# Minibinder variants against a Desulfobacterales amidohydrolase

Target, an amidohydrolase from Desulfobacterales: MPIIVIDSHYPPSINQDVLTTWLGAMEKYPRPEDLFKTLIQSAVSSNYDGLRVFSAFQTNPGKYEEAAAYFTKFMTSFFHIEDYYYEMSTWATIEEAMESIGAKMPERS

Starting binder: HESAEERRRKRSFAILRELMAAAQSKTYEALVAAIEAIFEKYRVTRDDEDYEIVAYFAYSQLVAFLKRHQ

The predicted pose of the binder on its target:
Amino acid sequence: MPIIVIDSHYPPSINQDVLTTWLGAMEKYPRPEDLFKTLIQSAVSSNYDGLRVFSAFQTNPGKYEEAAAYFTKFMTSFFHIEDYYYEMSTWATIEEAMESIGAKMPERS
Amino acid sequence: HESAEERRRKRSFAILRELMAAAQSKTYEALVAAIEAIFEKYRVTRDDEDYEIVAYFAYSQLVAFLKRHQ
Repeated sequence: MPIIVIDSHYPPSINQDVLTTWLGAMEKYPRPEDLFKTLIQSAVSSNYDGLRVFSAFQTNPGKYEEAAAYFTKFMTSFFHIEDYYYEMSTWATIEEAMESIGAKMPERS
Repeated sequence: HESAEERRRKRSFAILRELMAAAQSKTYEALVAAIEAIFEKYRVTRDDEDYEIVAYFAYSQLVAFLKRHQ
């Protein structure tokens, strides 16, 4: 069950445009039921370049394609914002990575 | 008639819209007070489903204000 990470950054001067776009995207693309579990929602960092926002979502079994499609559509809302940058990436859980090379992690207790 | 999920969604959008409007505050102290009043008005807590996005909107408004007024 892969993890989808969305990592973005933008200058504070466009924050109102970014937040306005967030509201619009949330309205147009409401959170789907049963596609993913939120691991990290909008963790923030502030630096000399501005704001950095990090989110991570673990997809439910068999739901990766649908979850990725949802986030892809959601993020198209931000294409009009010139100085807004993001990367969407997919990560295996350590259990999935082990399984892909023929090993198995012990169960948690 | 309105489900609990519909009520939570309406509440979330109301909070976020008020946080957006708080950007009109003229001083940093006024912005902080406006944000805290919003948290009190809606009884924002760590247990809310929208806590993290609400916190992000509030934090980014504060950072943006400080950067504008350097």

All structures and outcomes here come from computation, not from experiment.

Round 1. Assuming the binder acquires Phe57 to Arg, the complex is predicted to be far less stable. Phe57, on binder helix 3, lies against target Leu19, Trp22 and Leu23, whereas the Arg variant cannot be placed reliably. This hydrophobic patch probably cannot accommodate a charge.

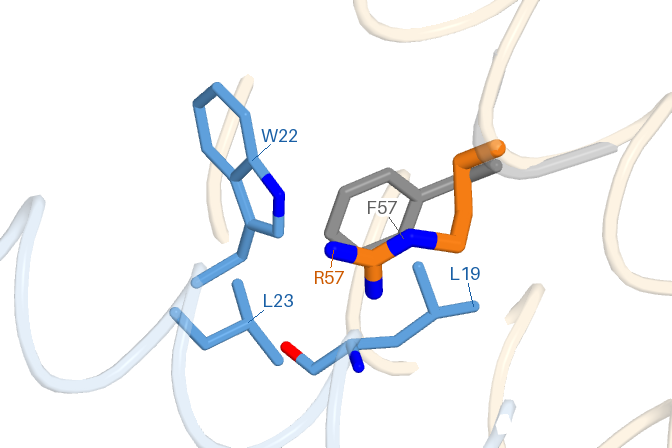
Phe57 to Arg, overlaid on the earlier pose, with the old side chain gray, the new one orange and target Leu19, Trp22 and Leu23 blue. Dashes in these pictures mark polar contacts in a single prediction; some don't hold up in repeat predictions, and the text doesn't count them.

Round 2. Ile53 to Val with Tyr56 to Glu: predicted binding deteriorates sharply versus the current lead, still the starting binder. On helix 3, Ile53 only grazes target Gln41, while Tyr56 hydrogen-bonds to target Tyr10 and contacts Leu19, Trp22, Ser42, Val44 and Val53. No dependable pose emerges for the variant. Replacing that ring with an acid is the likelier cause, though neither edit is tested alone.

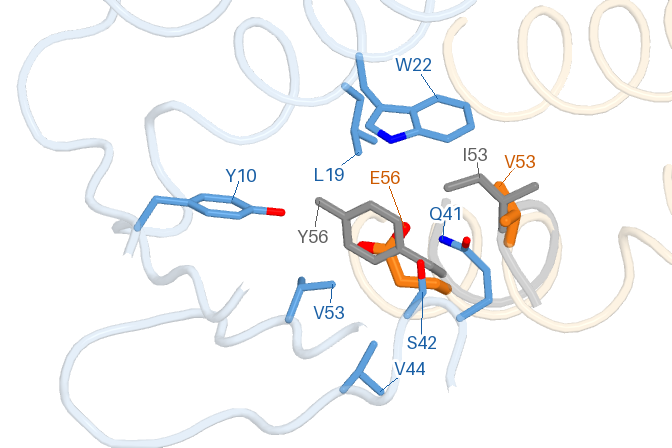
Tyr56 to Glu and Ile53 to Val, near target Tyr10, Trp22 and Gln41.

Round 3. Our model suggests that Glu52 to Tyr with Tyr56 to Val greatly hinders recognition of the target. Binder position 52 touches target Gln41 either way. Val56 keeps target Trp22, Ser42 and Val44 but loses Tyr10, Leu19 and Val53, and binder Phe57 loses target Leu23. Hydrophobicity alone seems insufficient at position 56, although Tyr52 may share the blame.

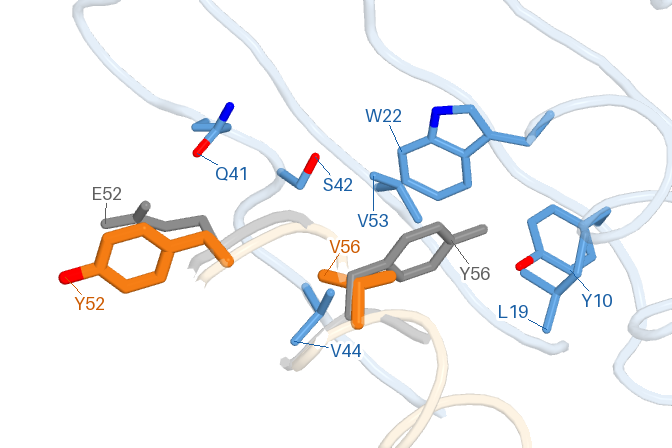
Tyr56 to Val and Glu52 to Tyr, near target Tyr10, Trp22 and Gln41.

Round 4. If the binder takes Ala23 to Leu and Ala64 to Val, it is expected to bind less strongly. On helix 1, the new Leu rests against target Gln16, while Val64 on helix 3 retains target Pro12 and Asn15. Binder Ser60 loses its backbone hydrogen bond to target Asn15 and its contact with Leu51, and binder Gln61 loses its hydrogen bond to target Gln16. Either larger side chain may displace these neighbours.

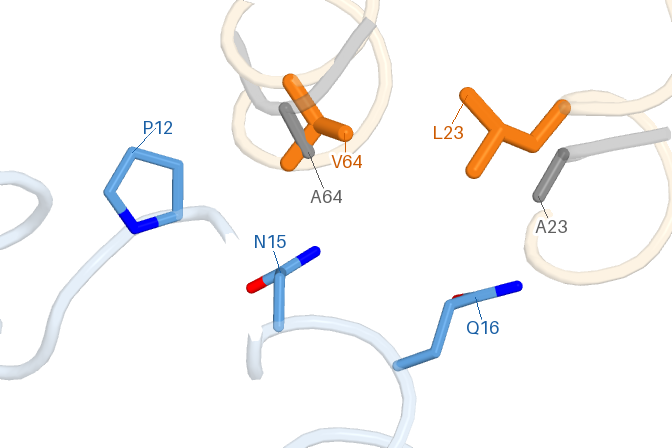
Ala64 to Val and Ala23 to Leu, with target Pro12, Asn15 and Gln16.

Round 5. The predicted interface for Ala23 to Val with Gln61 to Ser is likely on a par with the current lead's. Val, like Ala, only brushes target Gln16. On helix 3, Ser61 gives up the hydrogen bond to target Gln16 and most contact with Leu19, suggesting that these interactions are dispensable here. Neither edit is kept.

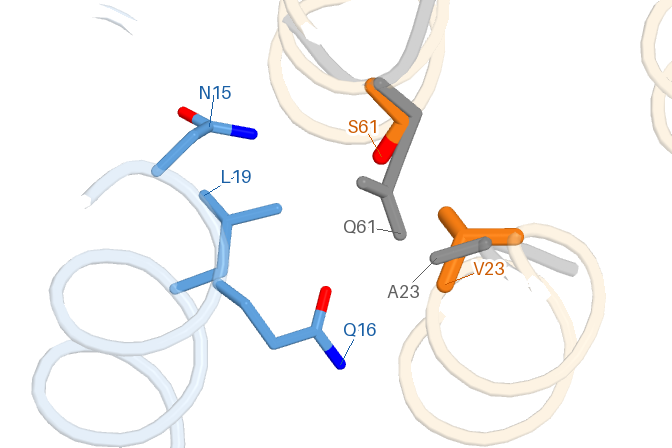
Gln61 to Ser and Ala23 to Val, with target Asn15, Gln16 and Leu19.

Round 6. The Met20 to Ile mutant looks like an improvement in the model. This helix 1 position keeps its backbone hydrogen bond to target Gln16, while its packing shifts from target Gln16, Leu19 and Thr20 to Leu19 and Leu23. The branched side chain plausibly suits the two leucines, even though binder Phe57 loses target Leu23. This variant becomes the current lead.

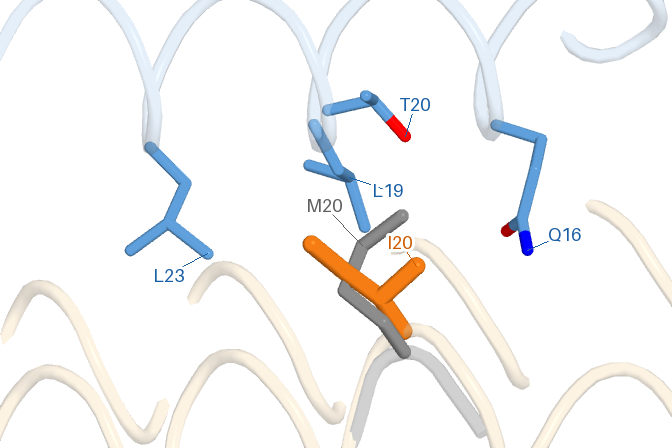
Met20 to Ile, with target Gln16, Leu19, Thr20 and Leu23.

Round 7. Assuming the binder acquires Ala64 to Leu, the modelled complex is less stable. Leu64 retains target Pro12 and Asn15 and adds Gly50 and Leu51. Among other shifts, however, binder Ser60 loses its backbone hydrogen bond to target Asn15, and binder Ile53 loses target Trp22. The extra packing apparently does not repay the disturbance.

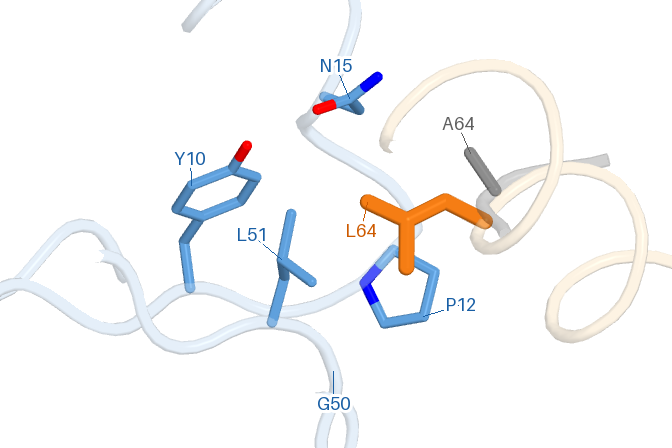
Ala64 to Leu, with target Pro12, Asn15, Gly50 and Leu51.

Round 8. Arg17 to Thr with Gln61 to Trp: predicted binding falls far below the current lead's. In the lead, Arg17 on helix 1 touches target Leu23, and binder Gln61 engages target Gln16 and Leu19. The variant has no trustworthy pose. Crowding by Trp is plausible but cannot be separated from the loss of Arg17.

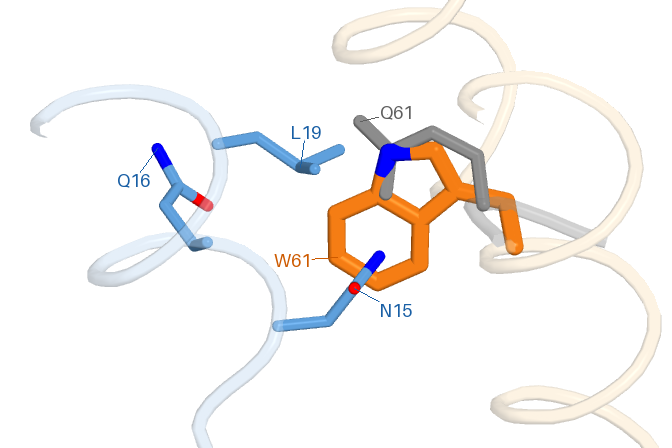
Gln61 to Trp, with target Asn15, Gln16 and Leu19.

Round 9. Our model suggests that Ser60 to Ala with Arg68 to Asn enhances recognition of the target. Ala60 trades a side-chain hydrogen bond to target Asn15 for packing against Leu19, keeping the backbone bond. Near the end of helix 3, where Arg68 has no consistent partner, Asn68 touches target Pro12 and hydrogen-bonds to the backbone of Pro12 and Ser13. Either edit could account for the gain, and both join the current lead.

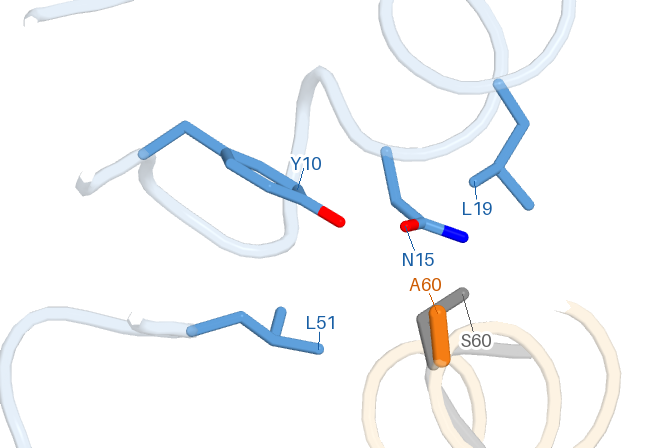
Ser60 to Ala, with target Tyr10, Asn15, Leu19 and Leu51.

Round 10. If the binder takes Phe57 to Glu, it is expected to bind far less strongly. The ring covering target Leu19 and Trp22 is gone, and no reliable binding arrangement is found. Both charges fare badly here, which points to a need for a nonpolar side chain.

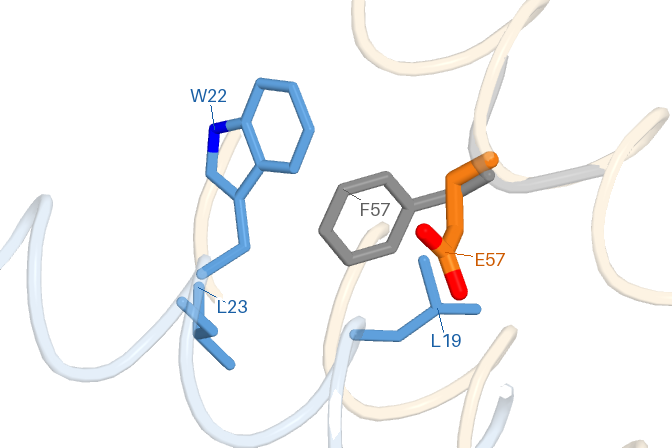
Phe57 to Glu, overlaid on the earlier pose, with target Leu19, Trp22 and Leu23.

Round 11. The computed interface for Ala64 to Tyr is likely about equal to the current lead's. Where Ala64 touches only target Asn15, Tyr also reaches Tyr10, Pro11, Pro12, Gly50 and Leu51, hydrogen-bonding to the backbone of Tyr10 and Leu51. These gains may just offset the losses: binder Ala60's backbone bond to target Asn15 and binder Tyr56's contact with target Leu19. Ala64 stays.

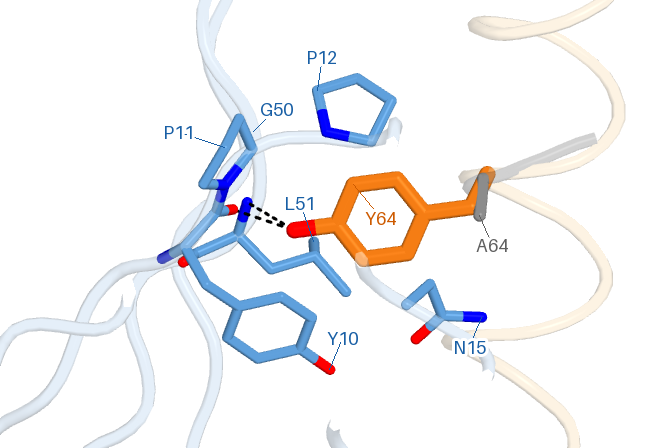
Ala64 to Tyr, with target Tyr10, Pro12, Asn15 and Leu51.

Round 12. The Lys67 to Gln mutant looks like a wash in the model. Both side chains at this helix 3 position touch target Pro12 and hydrogen-bond to the backbone of Asn47, so the charge appears unnecessary for these contacts. Lys67 stays.

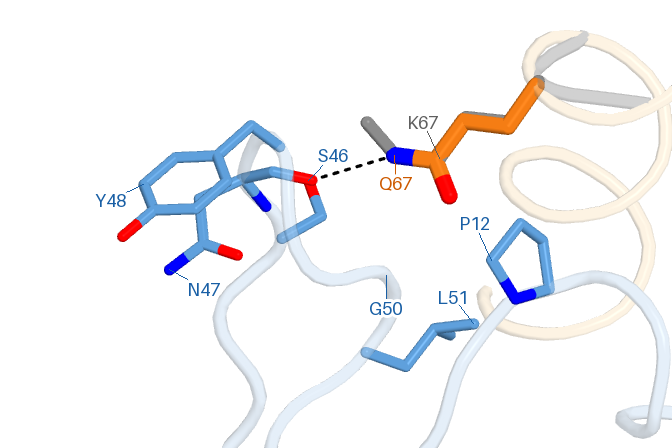
Lys67 to Gln, with target Pro12 and Asn47.

Round 13. Assuming the binder acquires Glu5 to Arg, the complex is predicted to be about as stable as before. Glu5 on helix 1 sits near the like-charged target Glu33. Arg forms a salt bridge with it and a hydrogen bond to the backbone of target Arg31. These contacts do not explain the lack of gain, and the edit is not kept.

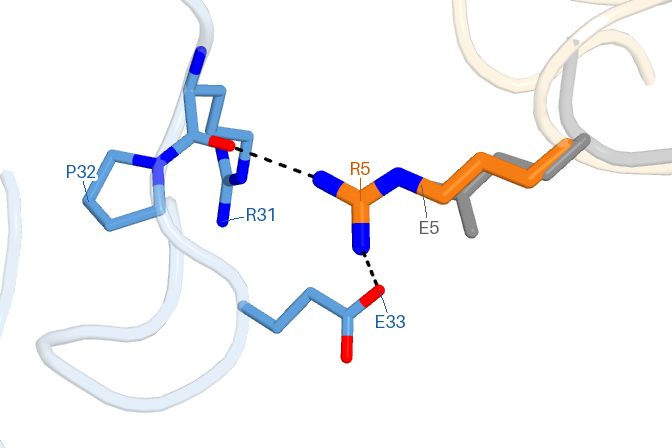
Glu5 to Arg, with target Arg31, Pro32 and Glu33.

Round 14. Leu16 to Phe: predicted binding holds steady versus the current lead. Either side chain on helix 1 lies against target Leu23 and Met26, a surface that seems to accept aliphatic and aromatic partners alike. The binder keeps Leu16.

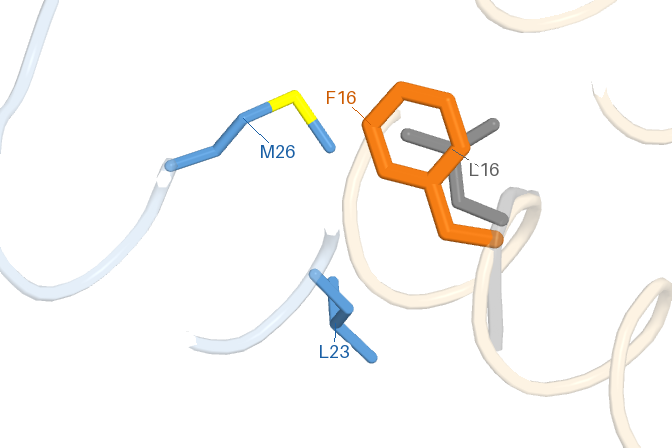
Leu16 to Phe, with target Leu23 and Met26.

Round 15. Our model suggests that Ile20 to Gly with Val63 to Tyr severely hinders recognition. Gly20 keeps the backbone bond to target Gln16 but leaves Leu19 and Leu23 without its packing. On helix 3, Tyr63 retains target Leu51 and adds Ser46 and Gly50, hydrogen-bonding to the latter's backbone, while binder Lys67 loses its bond to target Asn47. Removing Ile20 is the likelier cause, though it is not isolated.

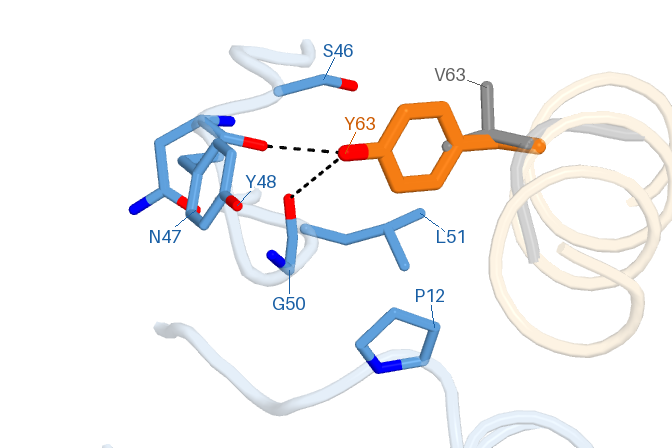
Val63 to Tyr, with target Ser46, Gly50 and Leu51.

Round 16. If the binder takes Ala23 to Gly, it is expected to bind more strongly. Both residues only skim target Gln16, so local contacts do not explain the gain. Elsewhere, binder Lys67 swaps its bond to target Asn47 for a salt bridge with Asp49, and binder Ile53 trades target Trp22 for Gln41. Binder Ala64 gains target Pro12, while binder Tyr56 loses target Leu19. The helices may settle differently. The edit is kept.

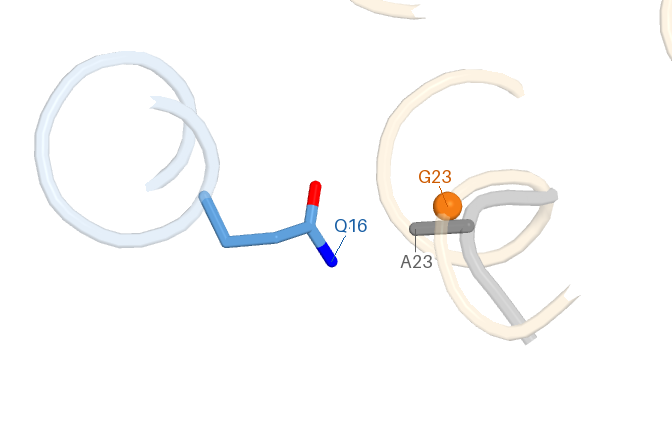
Ala23 to Gly, with target Gln16.

The best design overall carries Met20 to Ile, Ala23 to Gly, Ser60 to Ala and Arg68 to Asn. Its interface is confidently predicted, and it ranks far above the starting binder.

Final binder: HESAEERRRKRSFAILRELIAAGQSKTYEALVAAIEAIFEKYRVTRDDEDYEIVAYFAYAQLVAFLKNHQ

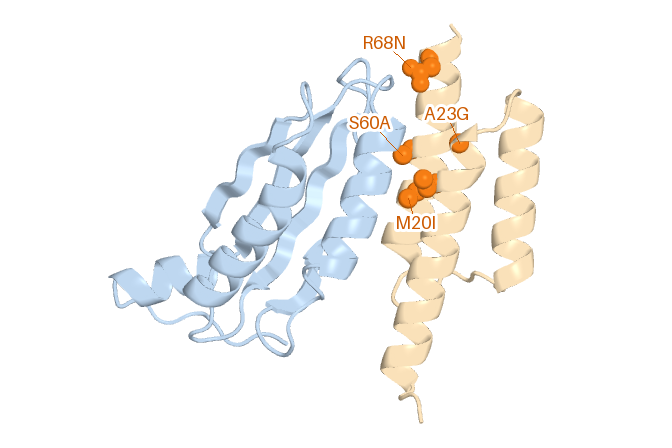
The final complex, with the target pale blue, the binder pale orange and side chains that differ from the start as orange spheres.

The predictions favor a binder that covers the target's Leu19, Trp22, Leu23 and Met26 with hydrophobic side chains. On binder helix 3, that means Phe57 and Tyr56, whose hydroxyl can also reach target Tyr10. On helix 1, it means Phe13, Ile20 and either Leu or Phe at 16. Around this core, they favor Gly at binder position 23 and the pairing of a small Ala60 with an Asn68 that hydrogen-bonds to the target backbone. Ala suffices at 64, where Tyr is tolerated but Leu is disfavored.

The predictions argue against a charge at binder position 57 and, from paired edits only, against shortening 56, removing the side chain at 20 or combining Thr17 with Trp61. Extra contacts at the edges, as from binder Arg5 or Tyr64, do not by themselves improve predicted binding.